A phenylalanine on one of the target's helices lies where both helices of the starting minibinder meet it, cupped by leucines, an isoleucine and a tyrosine. The target is a DUF2764 domain-containing protein from Paraglaciecola sp. MB-3u-78.

Target sequence: MKGIDEYVSLMSSLPSTERLFLAKLTPISRLRLEQRLKQLNEQDLRTLRQVESVLNWSMQNLAFSDQQLIKHAKMVFVGLQSETLKTLVRDKMELRTCVAALRHRAQGENAPDNLNWGFGRWVSHINRNWNETHFALETVFPWLPQAKGFMDNKDAEGMERFILDHAFKQLQRSVNQHYFDLEAVIIYVLKWSIVDRTTGYNIEAAKIRFTELVEQGLGDFEVA

Starting binder, 63 residues: SKELIIRFLRHLIKLAYENIERLKKARKESSSYIDRNDKERAEDENFFAIAYIEMLIEEVKAQ

In silico complex, binder last:
Amino acid sequence: MKGIDEYVSLMSSLPSTERLFLAKLTPISRLRLEQRLKQLNEQDLRTLRQVESVLNWSMQNLAFSDQQLIKHAKMVFVGLQSETLKTLVRDKMELRTCVAALRHRAQGENAPDNLNWGFGRWVSHINRNWNETHFALETVFPWLPQAKGFMDNKDAEGMERFILDHAFKQLQRSVNQHYFDLEAVIIYVLKWSIVDRTTGYNIEAAKIRFTELVEQGLGDFEVA
Amino acid sequence: SKELIIRFLRHLIKLAYENIERLKKARKESSSYIDRNDKERAEDENFFAIAYIEMLIEEVKAQ
Repeated sequence: MKGIDEYVSLMSSLPSTERLFLAKLTPISRLRLEQRLKQLNEQDLRTLRQVESVLNWSMQNLAFSDQQLIKHAKMVFVGLQSETLKTLVRDKMELRTCVAALRHRAQGENAPDNLNWGFGRWVSHINRNWNETHFALETVFPWLPQAKGFMDNKDAEGMERFILDHAFKQLQRSVNQHYFDLEAVIIYVLKWSIVDRTTGYNIEAAKIRFTELVEQGLGDFEVA
Repeated sequence: SKELIIRFLRHLIKLAYENIERLKKARKESSSYIDRNDKERAEDENFFAIAYIEMLIEEVKAQ
């Protein structure tokens, strides 16, 4: 039986997660990350791509409408074998569901009369508790009052930072359970995408400055 | 050659640090807070470029 330590070499080739949290830029380019991920067997790579298609914070909204994402996430969730990965998918999608509910209510919409608008264990409960301040879920989701606060203050930037920070901390806790297995690899990729989303502006500025430095350096660099 | 590329990239890092030092001096001598903010942003951009170049050096070494 292999699985717990299947990817020691792959995980050992990746920069520290502490640097991901502290760095202003991603610690490894996407190209180099993809080169390292070639070590995954075909089934594990497929699992990674399925999880990324639901949870990738860098590119999340390019391919799917909200309804398509929910349907896709349900399919991915059912197909996952890992309780850790199922938990990550569920938690992210339930957070999205709560935020969507807060947004719809703030816009003056009535409680939904169906279950297709959201993901997870609490959709029906939210429908029934639409008029409660936090849908009667604050003991289940202690972060929900903070999220509502950002929504009420129309602080979109604060909400995004809050959501990304919450997701990163959850991934950090999950790393403590996984060191050299597929889950560790997938968690690393998801953390990478969070850092990428927060530093994308900085990397673009870096590339522009790099181009300027190349032009400057070509003027005075001696080849030999 | 790999060695030549790495030497060039390290030269660019040296130029970026020189830019940072020049900008720091100019920022401390400026009486305009707008000019100081612009220079601070330019300093940051050079630090971002250094981090980017260091990643490129590691990429070249891994080939």

All structures and binding changes here are computed predictions, not observations. Each trial makes swaps in the baseline, the best binder so far.

## Trial 1

If p.Leu12Ala + p.Tyr52Trp is introduced, predicted binding weakens. In the baseline, Leu12 on helix 1 and Tyr52 on helix 2 both lean on that phenylalanine, target Phe210. The variant has no reliable placement, so its contacts cannot be read. The bulkier tryptophan may fit poorly, but neither swap is tested alone.

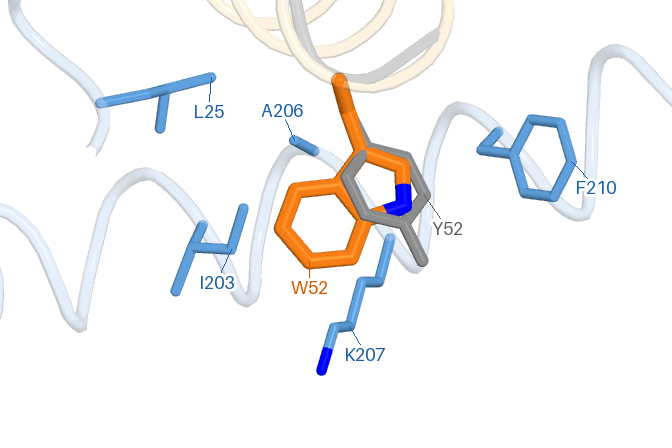
p.Tyr52Trp, overlaid on the baseline pose near target Ala206, Lys207 and Phe210, with the old side chain gray, the new one orange and the target blue. These views use one predicted model apiece and draw its polar contacts as dashes; the discussion ignores those that don't recur across predictions.

## Trial 2

Variant p.Asn37Tyr + p.Asn46Asp + p.Phe48Leu is modelled as an improved binder. Tyr37 reaches target Phe162 and Asp165, where asparagine had no stable partner. Asp46 turns a neutral contact with target Arg209 into a salt bridge. Leu48 keeps target Asn202 and Ala206 and adds Phe21 and Leu22, while binder Tyr33 gains target Trp143 and Phe162. Any of these could help, and all three swaps enter the baseline.

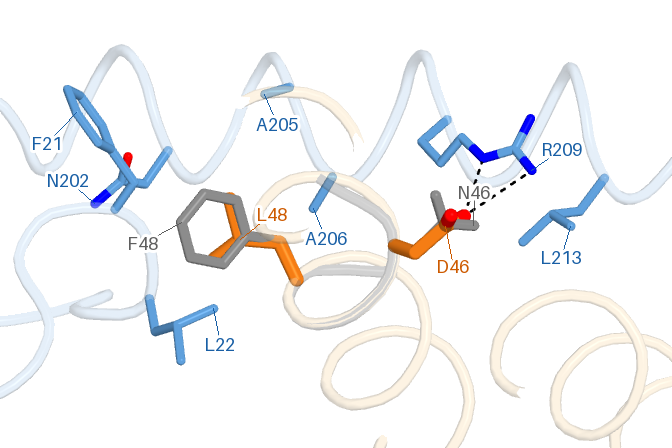
p.Phe48Leu and p.Asn46Asp, with the old binder overlaid on the new pose, near target Phe21, Leu22, Asn202, Ala206 and Arg209.

## Trial 3

With p.Arg7Lys + p.Leu12Tyr, the binder is predicted to bind less tightly. Lys7 gives up arginine's faint contact with target Phe221 and Glu222. Tyr12 keeps leucine's partners and adds target Gly217, but binder Phe8 loses target Val214 and Gly217, and binder Leu4 loses Phe221. The larger ring may displace its helix 1 neighbours. The baseline stands.

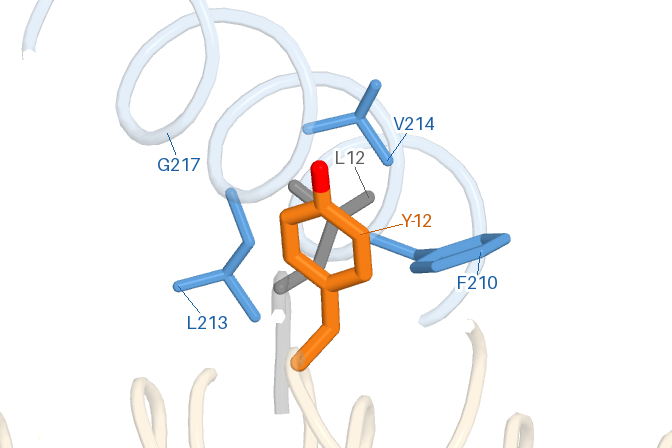
p.Leu12Tyr beside target Phe210, Leu213, Val214 and Gly217.

## Trial 4

If p.Ile34Val is introduced, predicted binding improves. The shorter helix 2 side chain keeps target Gln146 and adds Pro145. Binder Tyr33 and Tyr37 also gain target Gln146, and Tyr37 reaches Phe150. Removing a methyl group perhaps lets this stretch sit closer. Val34 is carried forward.

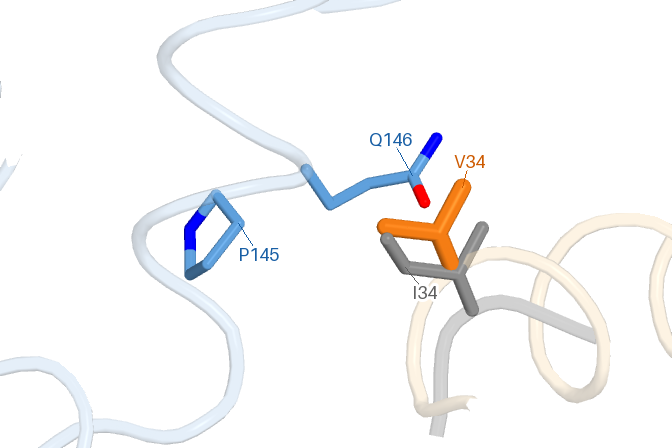
p.Ile34Val beside target Pro145 and Gln146.

## Trial 5

Variant p.Arg7Gln + p.Leu15Val + p.Tyr33Leu is modelled as a severely compromised binder. Gln7 still meets target Phe221, but Val15 only grazes Leu213 and Gln216, where leucine rested on Gln216. Leu33 keeps target Pro142 and loses Trp143 and Gln146. Losing the broad aromatic face is a plausible cost, though not an isolated one. The swaps are dropped.

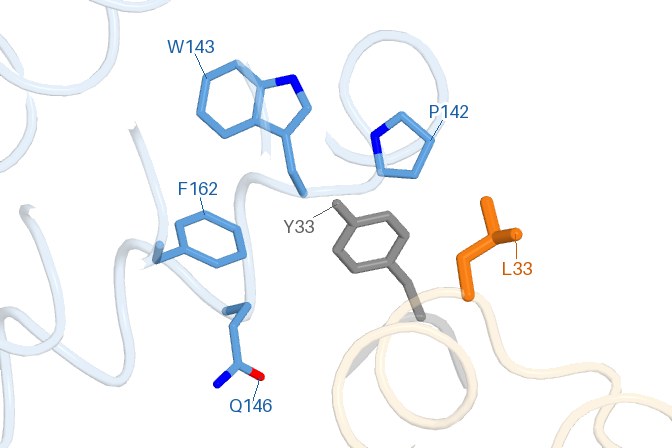
p.Tyr33Leu beside target Pro142, Trp143, Gln146 and Phe162.

## Trial 6

With p.Leu15Thr + p.Leu48Tyr, the binder is expected to bind less tightly. Thr15 trades target Gln216 for Leu213. Tyr48 loses target Phe21 and Leu22, leaving the same partners the original phenylalanine had. This suggests that leucine suits the spot better than a ring. The baseline stays.

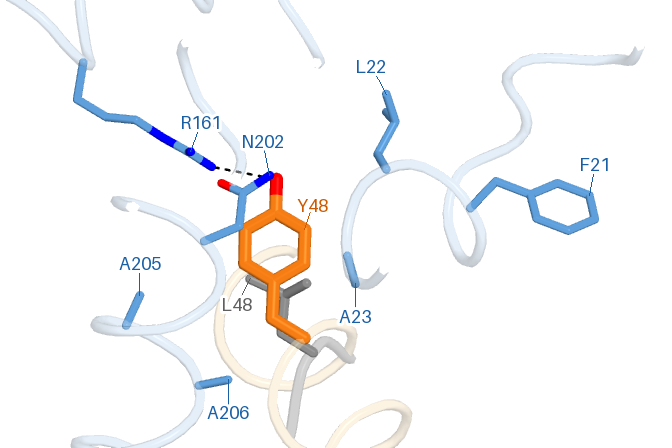
p.Leu48Tyr beside target Phe21, Leu22, Asn202 and Ala206.

## Trial 7

If p.Leu48Glu + p.Leu56Lys is introduced, predicted binding weakens sharply. Glu48 loses target Leu22 and sets a charge beside Phe21 and Ala206. Lys56 abandons leucine's contact with target Phe210. Both swaps replace hydrophobic packing with groups that prefer water, a likely penalty. Neither is kept.

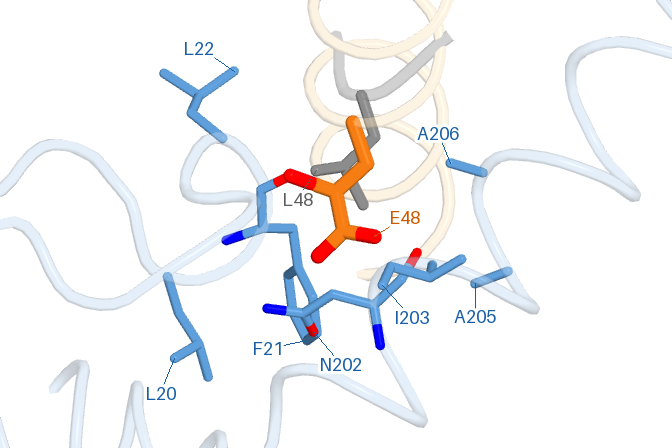
p.Leu48Glu beside target Phe21, Leu22, Asn202 and Ala206.

## Trial 8

Variant p.Arg22Glu + p.Glu45Asp is modelled as an improved binder. Binder position 22, on helix 1, has no lasting target contact before or after. Glu45 only brushed target Ala205 and Arg209, whereas Asp45 lies against Arg209 and forms a salt bridge with Arg161. The shorter acid seems better placed, although the overall charge shift could also help. Both swaps join the baseline.

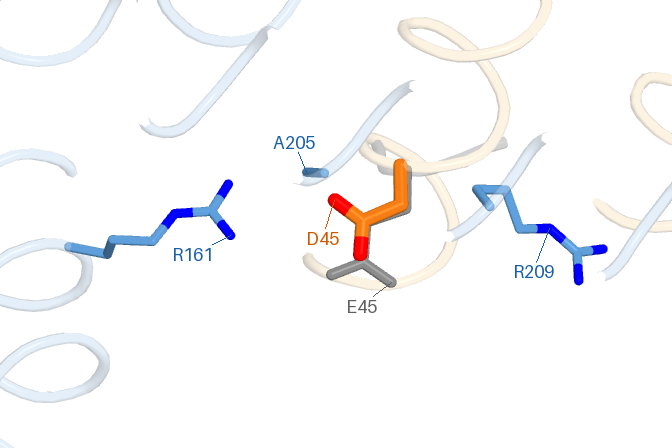
p.Glu45Asp beside target Arg161, Ala205 and Arg209.

## Trial 9

With p.Tyr33Trp + p.Ala51Gln + p.Ile53Lys, the binder is predicted to bind far less tightly. In the baseline, Tyr33 covers target Pro142, Trp143 and Gln146, Ala51 grazes Lys24, and Ile53 meets Phe210. No dependable pose emerges for the variant. A lysine beside target Phe210 is one suspect, and added bulk elsewhere is another. The baseline holds.

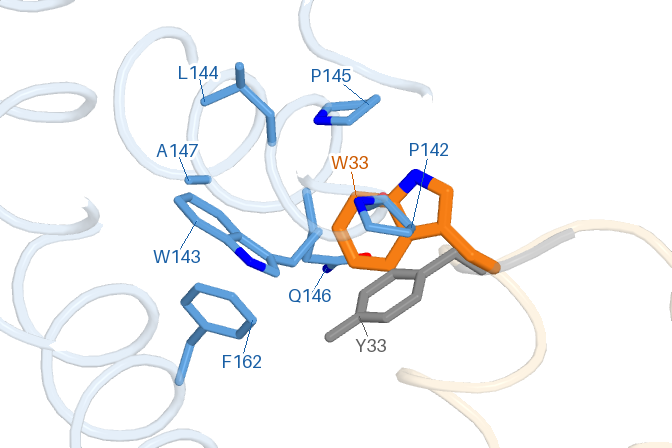
p.Tyr33Trp, overlaid on the baseline pose near target Pro142, Trp143, Gln146 and Phe162.

## Trial 10

If p.Leu15Met is introduced, predicted binding stays about the same. The flexible methionine keeps target Gln216 and adds Leu213 and Gly217. Meanwhile binder Asp46 loses its packing against target Arg209, and binder Leu48 loses Phe21, perhaps offsetting the gain. Leu15 stays.

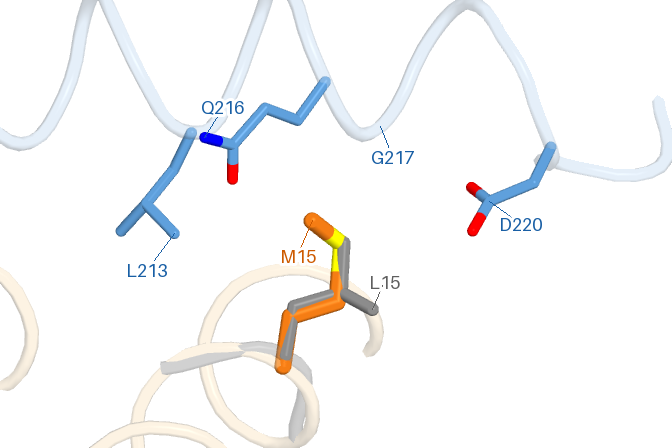
p.Leu15Met beside target Leu213, Gln216, Gly217 and Asp220.

## Trial 11

Variant p.Tyr52Phe is modelled as equivalent to the baseline. The ring still lies against target Lys207 and Phe210, though contact with Ala206 goes. The hydroxyl therefore seems dispensable. Tyr52 is retained.

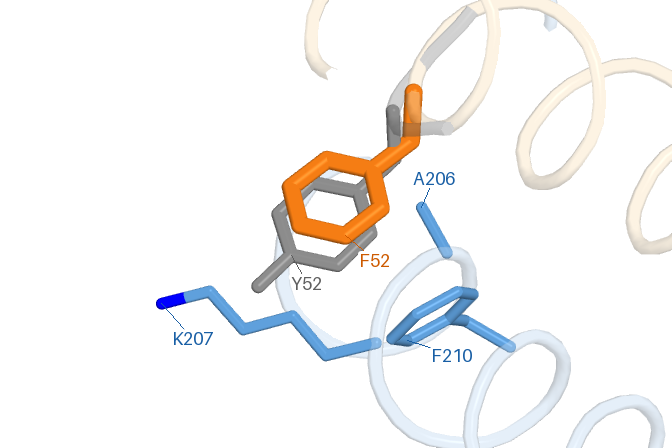
p.Tyr52Phe beside target Ala206, Lys207 and Phe210.

## Trial 12

With p.Leu4Ile, the binder is expected to bind about as tightly. Leucine rests on target Phe221 and Val223, which isoleucine only skims. Binder Arg41 and Leu48 also lose target Phe21. These losses seem to cost little, so the tip of helix 1 may be forgiving. Leu4 remains.

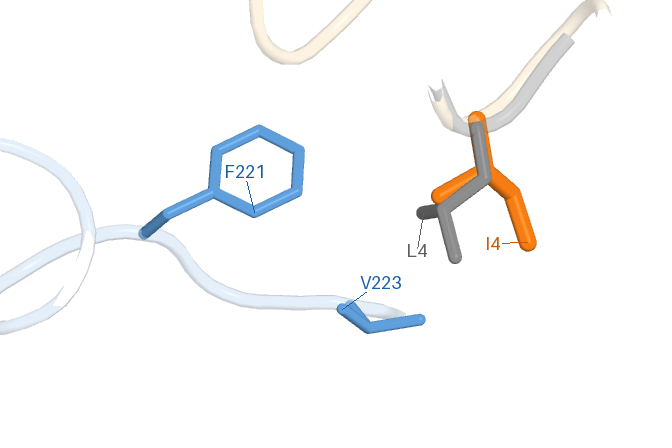
p.Leu4Ile beside target Phe221 and Val223.

## Trial 13

If p.Ile5Thr + p.Met55Glu is introduced, predicted binding improves. Binder position 5 stays clear of the target. Met55 had no stable partner, but Glu55 lies along target Lys24 and forms a salt bridge with it. An unfavourable approach of binder Arg41 to target Arg161 also disappears. The new charge pair is the likeliest explanation, and both swaps are carried forward.

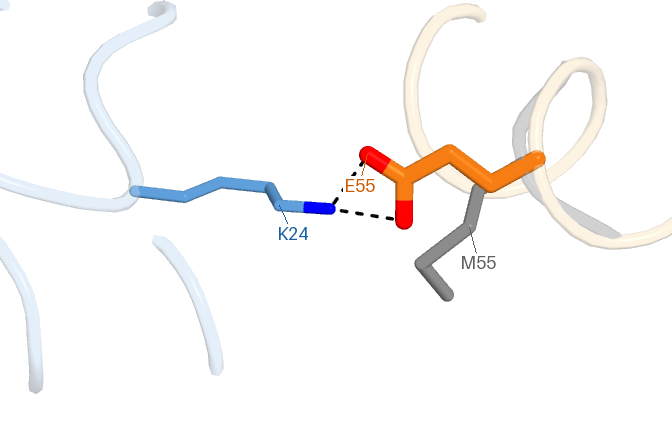
p.Met55Glu beside target Lys24.

## Trial 14

Variant p.His11Asp + p.Glu40Met is modelled as a badly compromised binder. Baseline His11 hydrogen-bonds to target Asp220 and rests on Phe221. Glu40 pairs with target Lys169, despite lying near Asp165. The variant cannot be placed with confidence. Asp11 would probably repel target Asp220, and methionine cannot form the salt bridge. Both swaps are dropped.

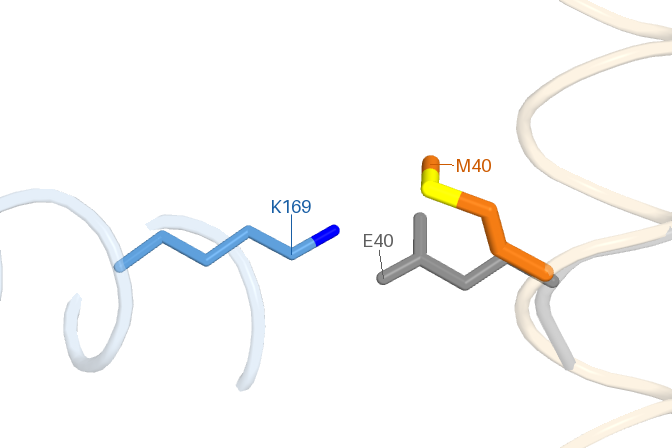
p.Glu40Met, overlaid on the baseline pose near target Lys169.

## Trial 15

With p.Leu12Ser, the binder is predicted to bind about as tightly. Serine loses target Phe210 and keeps only a light touch on Leu213 and Val214. The contacts do not explain why this costs so little, but it cautions against blaming Ala12 in trial 1. Leu12 stays.

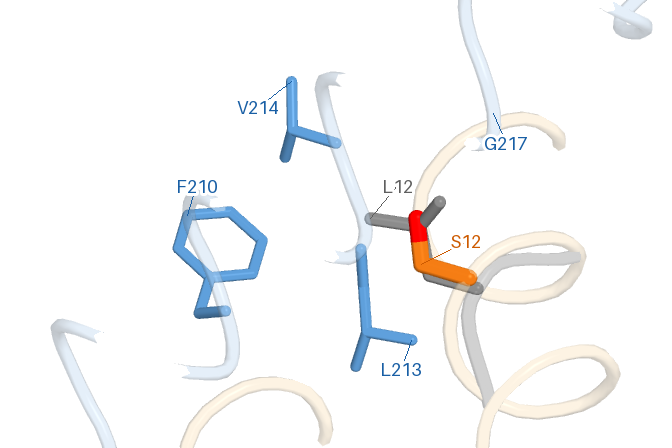
p.Leu12Ser beside target Phe210, Leu213, Val214 and Gly217.

## Trial 16

If p.Glu40Gln + p.Asp46Leu + p.Ile53Lys is introduced, predicted binding weakens sharply. The swaps remove the acids that pair with target Lys169 and Arg209, and replace a hydrophobic partner of Phe210 with a charge. No trustworthy pose results, as with Lys53 in trial 9, but the individual costs cannot be separated. The baseline is unchanged.

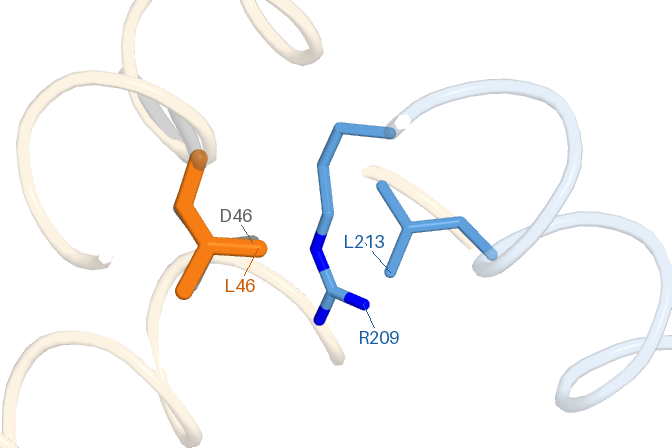
p.Asp46Leu, overlaid on the baseline pose near target Arg209 and Leu213.

## What the target wants

The best design is the baseline from trial 13: SKELTIRFLRHLIKLAYENIEELKKARKESSSYVDRYDKERAEDDDFLAIAYIEELIEEVKAQ

It carries p.Ile5Thr + p.Arg22Glu + p.Ile34Val + p.Asn37Tyr + p.Glu45Asp + p.Asn46Asp + p.Phe48Leu + p.Met55Glu. Its modelled interface is confident, and it is predicted to bind far better than the start.

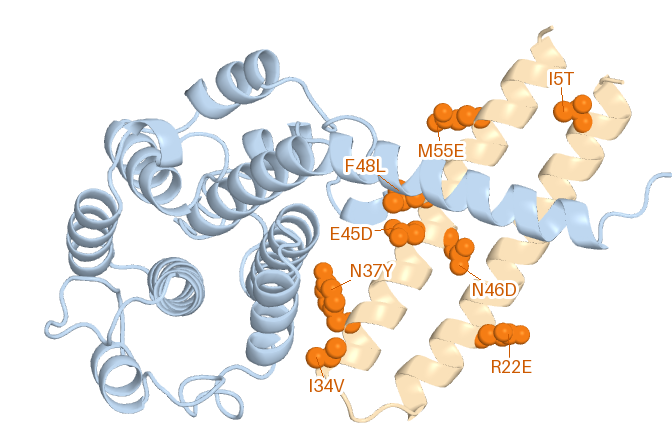
The final complex, target pale blue and binder pale orange, with side chains that differ from the start as orange spheres.

The predictions favor hydrophobic cover for target Phe210 from binder Leu9, Ile53, Leu56 and a tyrosine or phenylalanine at 52. Binder Phe8 and His11 hold the stretch from target Val214 to Phe221. Along helix 2, they favor Tyr33 and Tyr37 around a compact Val34, facing target Trp143, Gln146 and Phe162, with Leu48 against target Phe21 and Leu22. Acids at binder positions 40, 45, 46 and 55 complement target Lys169, Arg161, Arg209 and Lys24, respectively.

Binder positions 4, 12 and 15 tolerate isoleucine, serine and methionine, respectively. The predictions argue against charges at 48, 53 or 56, large rings at 12 or 48, an acid at 11, and removing the paired acids. Those warnings all come from combined swaps, so each remains an inference.